# Mutations in an antibody Fv against a peptidyl-prolyl isomerase

The target is peptidyl-prolyl cis-trans isomerase from Boreoeutheria.

Target sequence: MVNPTMFNISMDGEPLGSISFKLFADKVPKMAENFHALSIGEKGLGYKGSCFHRIILGFMCQGGDFTCHDGTGGRSICGEKFDDEGFILKHTGPGILSTANAGPNTNGSEFFTCTAKTEWLDGKHMVSGKLKEGMNIVEAMRHFGSRNGKTSKKITTADCGQI

Starting Fv, numbered sequentially along each chain: VH: EVQLLESGGGLVQPGGSLRLSCAASGFTFSDAYMSWVRQAPGKGLEWVSTIIASTGYSYDAESVKGRFTISRDNSKNTLYLQMNSLRAEDTAVYYCAKDDIFYGIFGEENPDFPWGQGTLVTVSS VL: QSALTQPRSVSGSPGQSVTISCTGTRSDLLDDDYVSWYQQHPGKAPKVIIYDVSKRPSGVPDRFSGSKSGNTASLTISGLQAEDEADYYCSADDHTDQLFGGGTKVTVL

In silico complex, binder last:
Amino acid sequence: MVNPTMFNISMDGEPLGSISFKLFADKVPKMAENFHALSIGEKGLGYKGSCFHRIILGFMCQGGDFTCHDGTGGRSICGEKFDDEGFILKHTGPGILSTANAGPNTNGSEFFTCTAKTEWLDGKHMVSGKLKEGMNIVEAMRHFGSRNGKTSKKITTADCGQI
Amino acid sequence: EVQLLESGGGLVQPGGSLRLSCAASGFTFSDAYMSWVRQAPGKGLEWVSTIIASTGYSYDAESVKGRFTISRDNSKNTLYLQMNSLRAEDTAVYYCAKDDIFYGIFGEENPDFPWGQGTLVTVSS
Amino acid sequence: QSALTQPRSVSGSPGQSVTISCTGTRSDLLDDDYVSWYQQHPGKAPKVIIYDVSKRPSGVPDRFSGSKSGNTASLTISGLQAEDEADYYCSADDHTDQLFGGGTKVTVL
Repeated sequence: MVNPTMFNISMDGEPLGSISFKLFADKVPKMAENFHALSIGEKGLGYKGSCFHRIILGFMCQGGDFTCHDGTGGRSICGEKFDDEGFILKHTGPGILSTANAGPNTNGSEFFTCTAKTEWLDGKHMVSGKLKEGMNIVEAMRHFGSRNGKTSKKITTADCGQI
Repeated sequence: EVQLLESGGGLVQPGGSLRLSCAASGFTFSDAYMSWVRQAPGKGLEWVSTIIASTGYSYDAESVKGRFTISRDNSKNTLYLQMNSLRAEDTAVYYCAKDDIFYGIFGEENPDFPWGQGTLVTVSS
Repeated sequence: QSALTQPRSVSGSPGQSVTISCTGTRSDLLDDDYVSWYQQHPGKAPKVIIYDVSKRPSGVPDRFSGSKSGNTASLTISGLQAEDEADYYCSADDHTDQLFGGGTKVTVL
């Protein structure tokens, strides 16, 4: 069992608000543990201070690249990419937490939270959780996105952990 | 073989309506952001509208906003453009295309960017 | 008036190089790396020959190259061949819009 995680979001250094995620450890145990460990800073690694580098209007907010901060980096808590655990859960609508990857069995640290139903990702990206609180904050983050994902303000995770 | 085949063009009076269709094959249509781009006779390319892979969100050029509606039916691998309140300046060849910016959300390698051969829309009294 | 400015035409002899510029009319138009180049032969649909500033789709010869410096993107065609005679368009992204340049006719002498 994995406790919910909490992210304090800032916009250009100013507090925007908090979001929290429930993780589906019963369906995707390895991905859920990876996300949780990186949220609490286990092994000195993780999401604290990282940015949401890609926010696409009508789609999702993407983050979790804590090494390169542009979608080319990041790593799992164990340091390596890891395999897909299955695709039982679907991208059903706003608030879904899902994993970014570079193809099959390339999971690392990058994730996205959906702002729409993104069903074309079913079977390709592991749904790992769902927003528990803070949908209004995700909506505020979306305001700073664009068609290509470039953000108009720096959106960061100023602090994160477990609840 | 990758193909995009536009249809539905023709002659229409100002203020009229047309619906364009684009049948897609040879790639995973449901994963793709799709666009309409037009080219007036003897002129350059002008972006018209883009729809994301879901059925709900689109981006429209200011010149067509409120008059044209892009849509898709992923079960039929078909892209649509509903054109209302047509004007003479809408006369163009309309191309269906896979979007050149959103070829892949998460690092697609070796993307392709298919375009159809176009369908002519003529708006004339 | 196009928000991306291209020369109307350029010309070169076979085997030479030509370069086509694409300059934003606002200084922020080419801030990101979503720049593409299209080739269009007469009577044909456009074809993407460069994406992401400098990448070539499969099947595009390596004599086509792209670059960007400041608010100007460039397409260079080296080893110019007769079949390179076409119209060329640059494209960029501006928040919610796709922008095209006005086009450049390349003539092979």

All structures and outcomes described here are computed predictions, and none comes from an experiment.

1. Heavy Y57→R and heavy I101→V together make predicted affinity fall sharply from that of the starting design. Heavy Y57 originally lies against target L57 and G58, and heavy I101 against target N148. The mutant cannot be placed reliably on the target, so its contacts offer no explanation. The starting design remains the current lead.

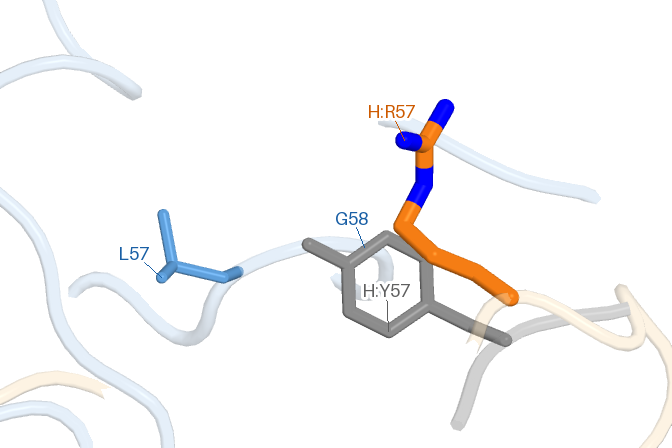
Heavy Y57→R beside target L57 and G58, with the old side chain gray, the new one orange and target residues blue. Here and below, any dashes link polar atoms that lie close in one sampled model; the text goes by what most predictions agree on, which may be fewer bonds.

2. With heavy D31→E and heavy Y33→W, predicted binding is improved. The longer glutamate keeps the salt bridge to target K124. Tyrosine only grazes target I56 and F59, whereas tryptophan rests against both, suggesting that its larger ring covers this hydrophobic patch better, although neither mutation is tested alone. Elsewhere, light D93 settles against target R147, and light D31 loses its salt bridge to target K150. This mutant becomes the current lead.

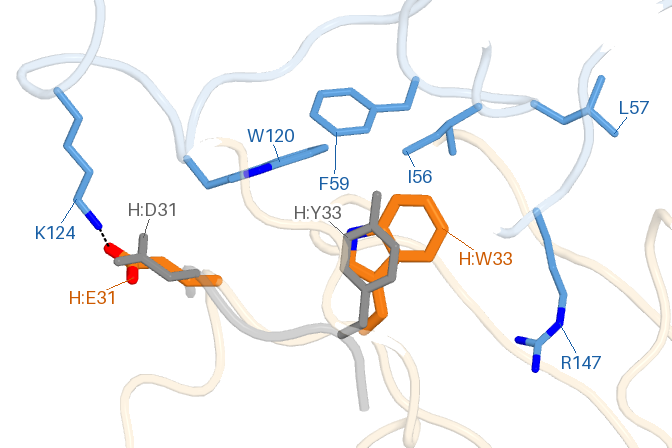
Heavy Y33→W and heavy D31→E with target I56, F59, W120 and K124.

3. Predicted affinity falls with heavy W33→F and light Q98→L. Phenylalanine gives up the contacts with target I56 and F59 and meets target W120 instead. W120 also gains heavy E31 as a neighbor and loses heavy S54. Light residue 98 stays at the fringe of target R147 in either form. The uncovered hydrophobic patch is a plausible cause, though the leucine may contribute. Neither mutation is kept.

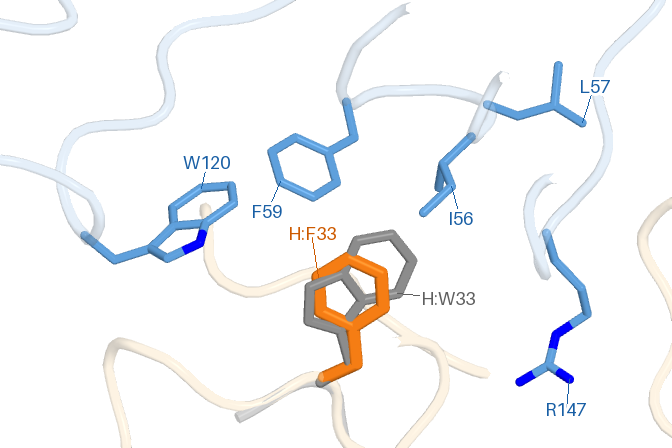
Heavy W33→F with target I56, F59 and W120.

4. Heavy A53→F combined with heavy D99→Y greatly reduces predicted binding. Alanine fits against target W120, and phenylalanine reaches target F59 as well, but the Fv shifts and heavy W33 and I105 both lose F59. Tyrosine at heavy 99 still lies against target R147 but cannot form the aspartate's salt bridge. Crowding, the lost charge pair or both could be responsible. The current lead stands.

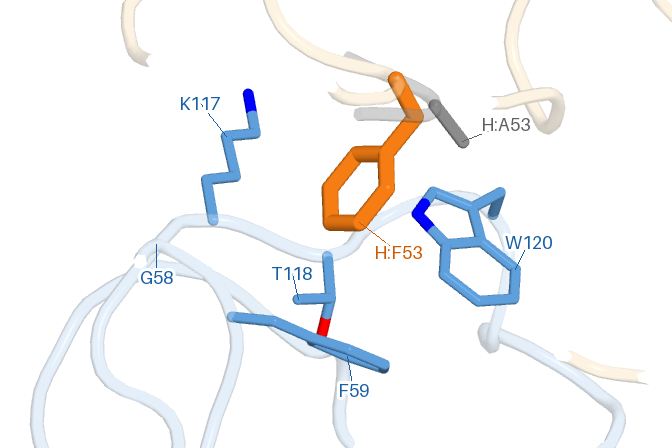
Heavy A53→F with target F59 and W120.

5. The mutant carrying heavy Y57→M and light Y34→I has lower predicted affinity and is set aside. Methionine retains the contact with target G58 but loses target L57, while isoleucine touches target N148 as tyrosine did. A flat ring may cover the L57–G58 stretch better than a flexible chain, though the light-chain mutation could also matter.

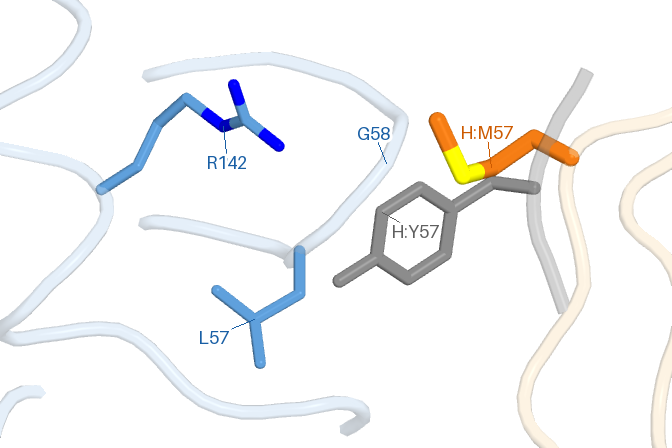
Heavy Y57→M with target L57 and G58.

6. Predicted affinity rises with heavy F106→S and light H95→R. Phenylalanine spans target N101, A102, G103, K124 and H125, whereas serine merely brushes H125. Arginine trades the histidine's hydrogen bond to the target G145 backbone for contact with target S146, and preserves the backbone-to-backbone hydrogen bond with target R147. Heavy F102 now meets R147, and heavy I105 reaches target M60. Removing a bulky ring may let the third heavy-chain loop seat itself better, but the arginine could equally account for the gain. Both mutations enter the current lead.

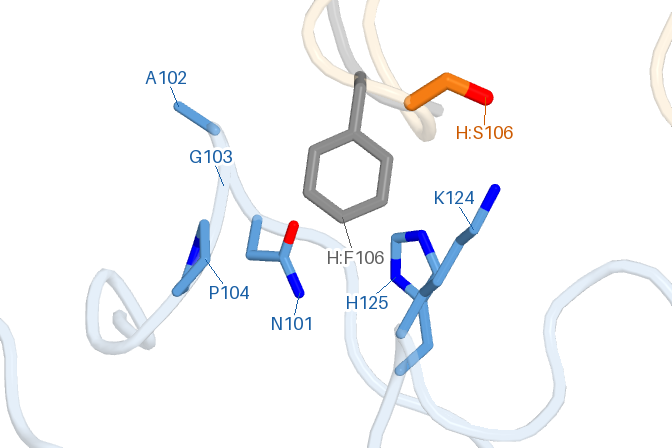
Heavy F106→S with target N101, A102, G103, K124 and H125.

7. Light D97→S leaves predicted binding essentially unchanged. Both side chains only skim target R147, and heavy I101 loses its contact with target N148 at no evident cost. An acid that is near an arginine without pairing with it appears to add little. The current lead keeps the aspartate.

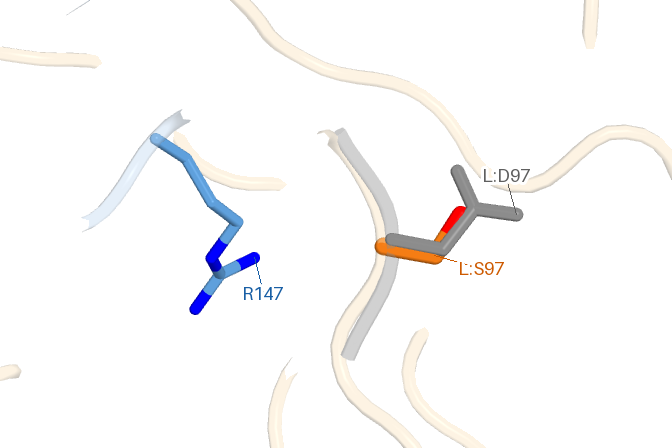
Light D97→S beside target R147.

8. Heavy S54→G improves predicted binding. Serine sits against target W120, while glycine makes only glancing contact with it and with target E119. At target R147, heavy Y103 replaces heavy F102. The gain belongs to this single mutation, but the local contacts do not explain it. Glycine allows backbone conformations that other residues disfavor, and may ease the loop's fit beside W120. The mutant becomes the current lead.

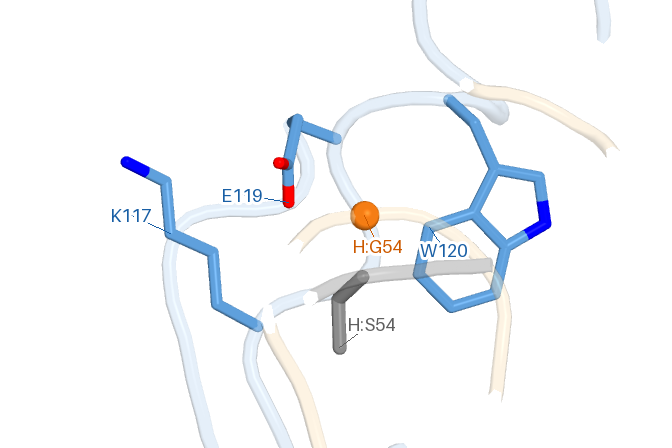
Heavy S54→G with target E119 and W120.

9. A large fall in predicted affinity follows heavy I52→H and light R95→Q. Isoleucine is only loosely near target G58 and W120, and histidine presses against G58. Glutamine keeps the backbone bond to target R147 but loses target S146. Heavy W33 leaves target I56 for W120, and heavy Y103 loses its backbone hydrogen bond to target R54. The histidine may disturb the neighboring tryptophan, though the two mutations cannot be separated. Both are dropped.

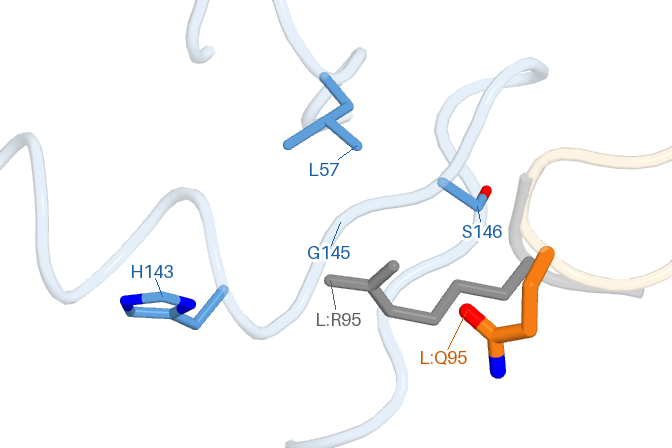
Light R95→Q with target G145 and S146.

10. With light D93→Q, predicted binding stays about the same. Aspartate contacts target R147 and N148, forming a salt bridge to the first and a hydrogen bond to the second. Glutamine touches and hydrogen-bonds R147 alone, and the heavy Y103 backbone bond to target R54 disappears. A neutral polar group seems sufficient here, perhaps because heavy D99 also offers R147 a negative charge. The current lead retains D93.

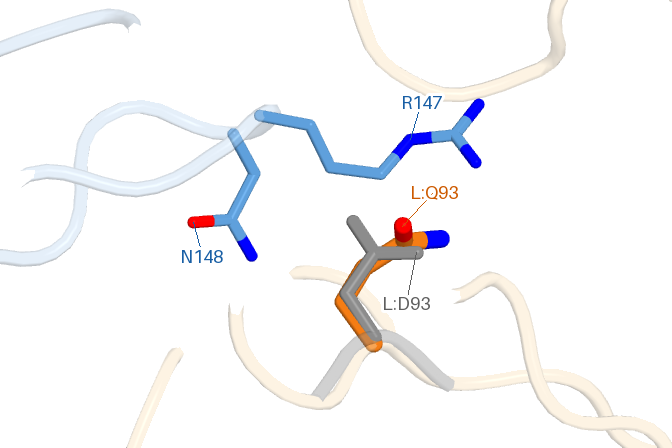
Light D93→Q with target R147 and N148.

11. Heavy Y59→V with light T96→H lowers predicted affinity steeply. Tyrosine lies against target L57 and R147 and hydrogen-bonds the L57 backbone, whereas the short valine makes no lasting contact. Histidine reaches L57, which threonine only approached, but this apparently does not compensate. Heavy Y103 also loses its bond to target R54, and light R95 its contact with target S146. Loss of the tyrosine is a likely contributor, and the pair is discarded.

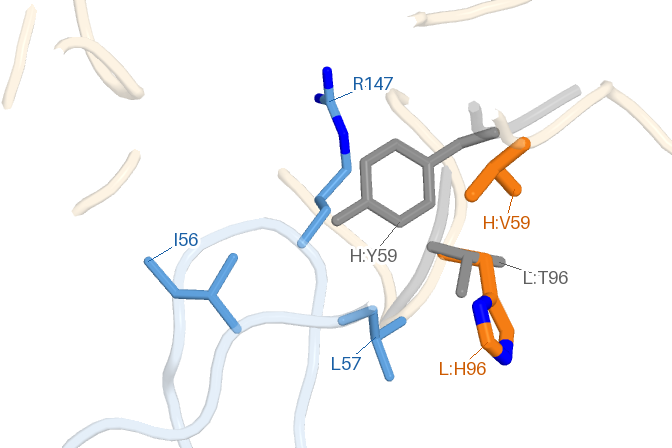
Heavy Y59→V and light T96→H with target L57 and R147.

12. Heavy S106→F and light R95→H restore two starting residues, and predicted binding is reduced. Phenylalanine contacts target H125, one of the residues that serine lightly touches. Histidine regains the bond to the target G145 backbone and keeps the one to R147, but gives up target S146. Heavy Y103 loses contact with R147. The result agrees with mutant 6, again without showing which position matters more. Serine and arginine stay in the current lead.

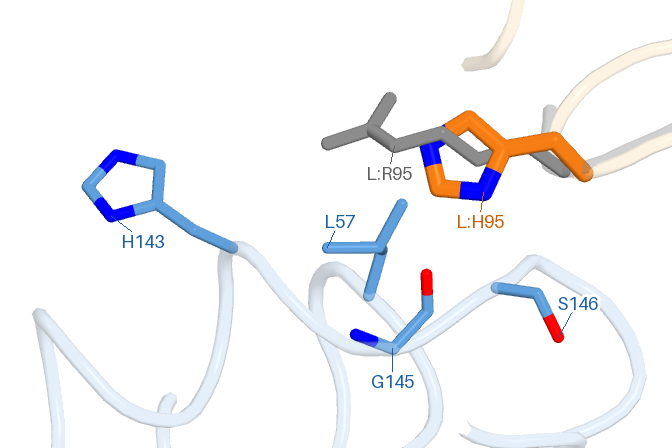
Light R95→H with target G145 and S146.

13. Predicted affinity falls when heavy Y59→F is paired with light Y34→N. Phenylalanine preserves the ring contacts with target L57 and R147 but lacks the hydroxyl that bonds to the L57 backbone. Asparagine still touches target N148, while heavy Y103 loses R147. The smaller fall than in mutant 11 would fit a role for both ring and hydroxyl, although each mutant has a second change. Neither mutation is carried forward.

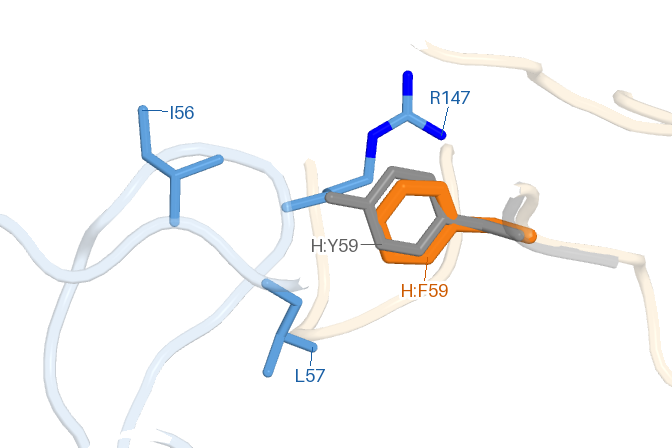
Heavy Y59→F with target L57 and R147.

14. Heavy S106→T and light Q98→N give reduced predicted binding. Threonine's extra methyl group brings firmer contact with target H125 than serine has, and light residue 98 remains marginal to target R147. The contacts show no clear cause. A preference for little bulk at heavy 106 would fit both threonine and phenylalanine, but light 98 also changes in another weaker design, mutant 3. The current lead is retained.

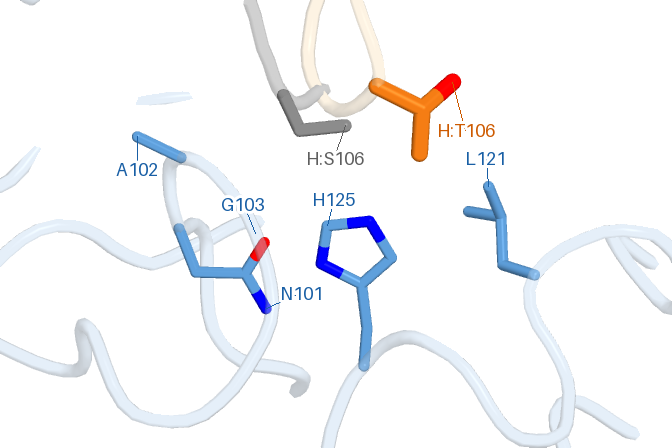
Heavy S106→T with target N101, A102, G103 and H125.

15. For heavy Y103→Q with light R95→Q, predicted affinity falls. Tyrosine rests against target R147 and N148 while its backbone bonds to target R54. Its replacement loses all of this and only grazes target F59. Light Q95 again keeps the R147 backbone bond and loses target S146. Heavy I105 gains target L121, but light D93 fits less closely against R147. Thinner coverage of the target's S146–N148 segment probably explains the fall, and the mutant is not kept.

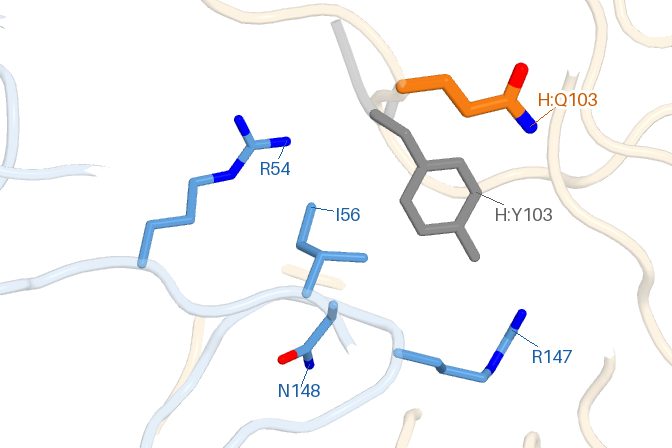
Heavy Y103→Q with target R54, R147 and N148.

16. Light D31→M makes no appreciable difference to predicted binding. The aspartate's salt bridge to target K150, which is present again in the current lead, gives way to faint contact from methionine. Heavy Y103 also loses target R147. The bridge seems dispensable, as charge pairs often are when water competes for them. The current lead keeps D31.

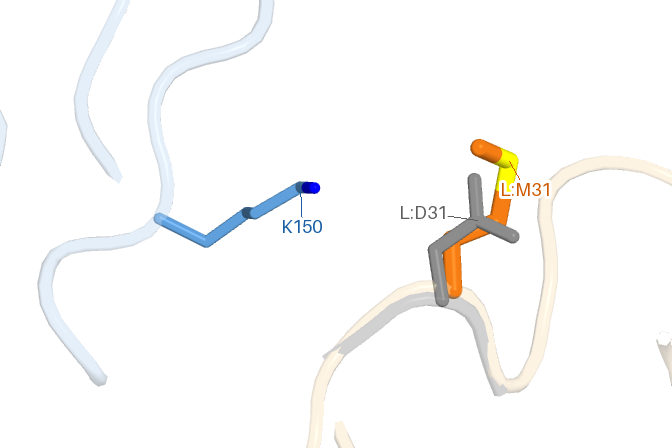
Light D31→M beside target K150.

The best design is mutant 8, which carries heavy D31→E, Y33→W, S54→G and F106→S, together with light H95→R. Its predicted affinity is far higher than that of the starting Fv, and its interface is modelled with confidence.

Final sequence: VH: EVQLLESGGGLVQPGGSLRLSCAASGFTFSEAWMSWVRQAPGKGLEWVSTIIAGTGYSYDAESVKGRFTISRDNSKNTLYLQMNSLRAEDTAVYYCAKDDIFYGISGEENPDFPWGQGTLVTVSS VL: QSALTQPRSVSGSPGQSVTISCTGTRSDLLDDDYVSWYQQHPGKAPKVIIYDVSKRPSGVPDRFSGSKSGNTASLTISGLQAEDEADYYCSADDRTDQLFGGGTKVTVL

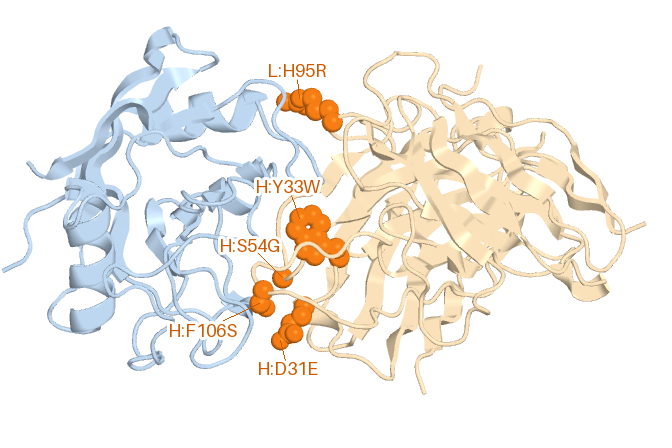
The final complex, with the target pale blue, the Fv pale orange and side chains that differ from the start shown as orange spheres.

On the target's hydrophobic surface, the predictions favor large aromatic residues: heavy W33 against target I56, heavy Y57 over target L57 and G58, and heavy Y59 with its hydroxyl bonded to the L57 backbone. Heavy I105 supplies an aliphatic side chain among target F59, M60, A100, F112 and H125, while the backbones of heavy Y103 and G104 bond to target R54. Small residues are favored nearby, with alanine at heavy 53 and glycine at heavy 54 beside target W120, and serine at heavy 106.

Around target R147 and N148, the favored arrangement combines an acid at heavy 99, tyrosines at heavy 103 and light 34, and a hydrogen-bonding side chain at light 93. Light R95 adds contact with target S146 and a backbone bond to R147, light D32 bonds to N148, and heavy E31 pairs with target K124. The acids at light 31, 93 and 97 each appear replaceable.

The predictions discourage replacing the interface tyrosines or tryptophan, removing the charge at heavy 99, and introducing rings at heavy 52 or 53 or extra bulk at heavy 106. These cautions come from paired mutations, so each is an inference, and only the benefit of heavy G54 is isolated by a single change.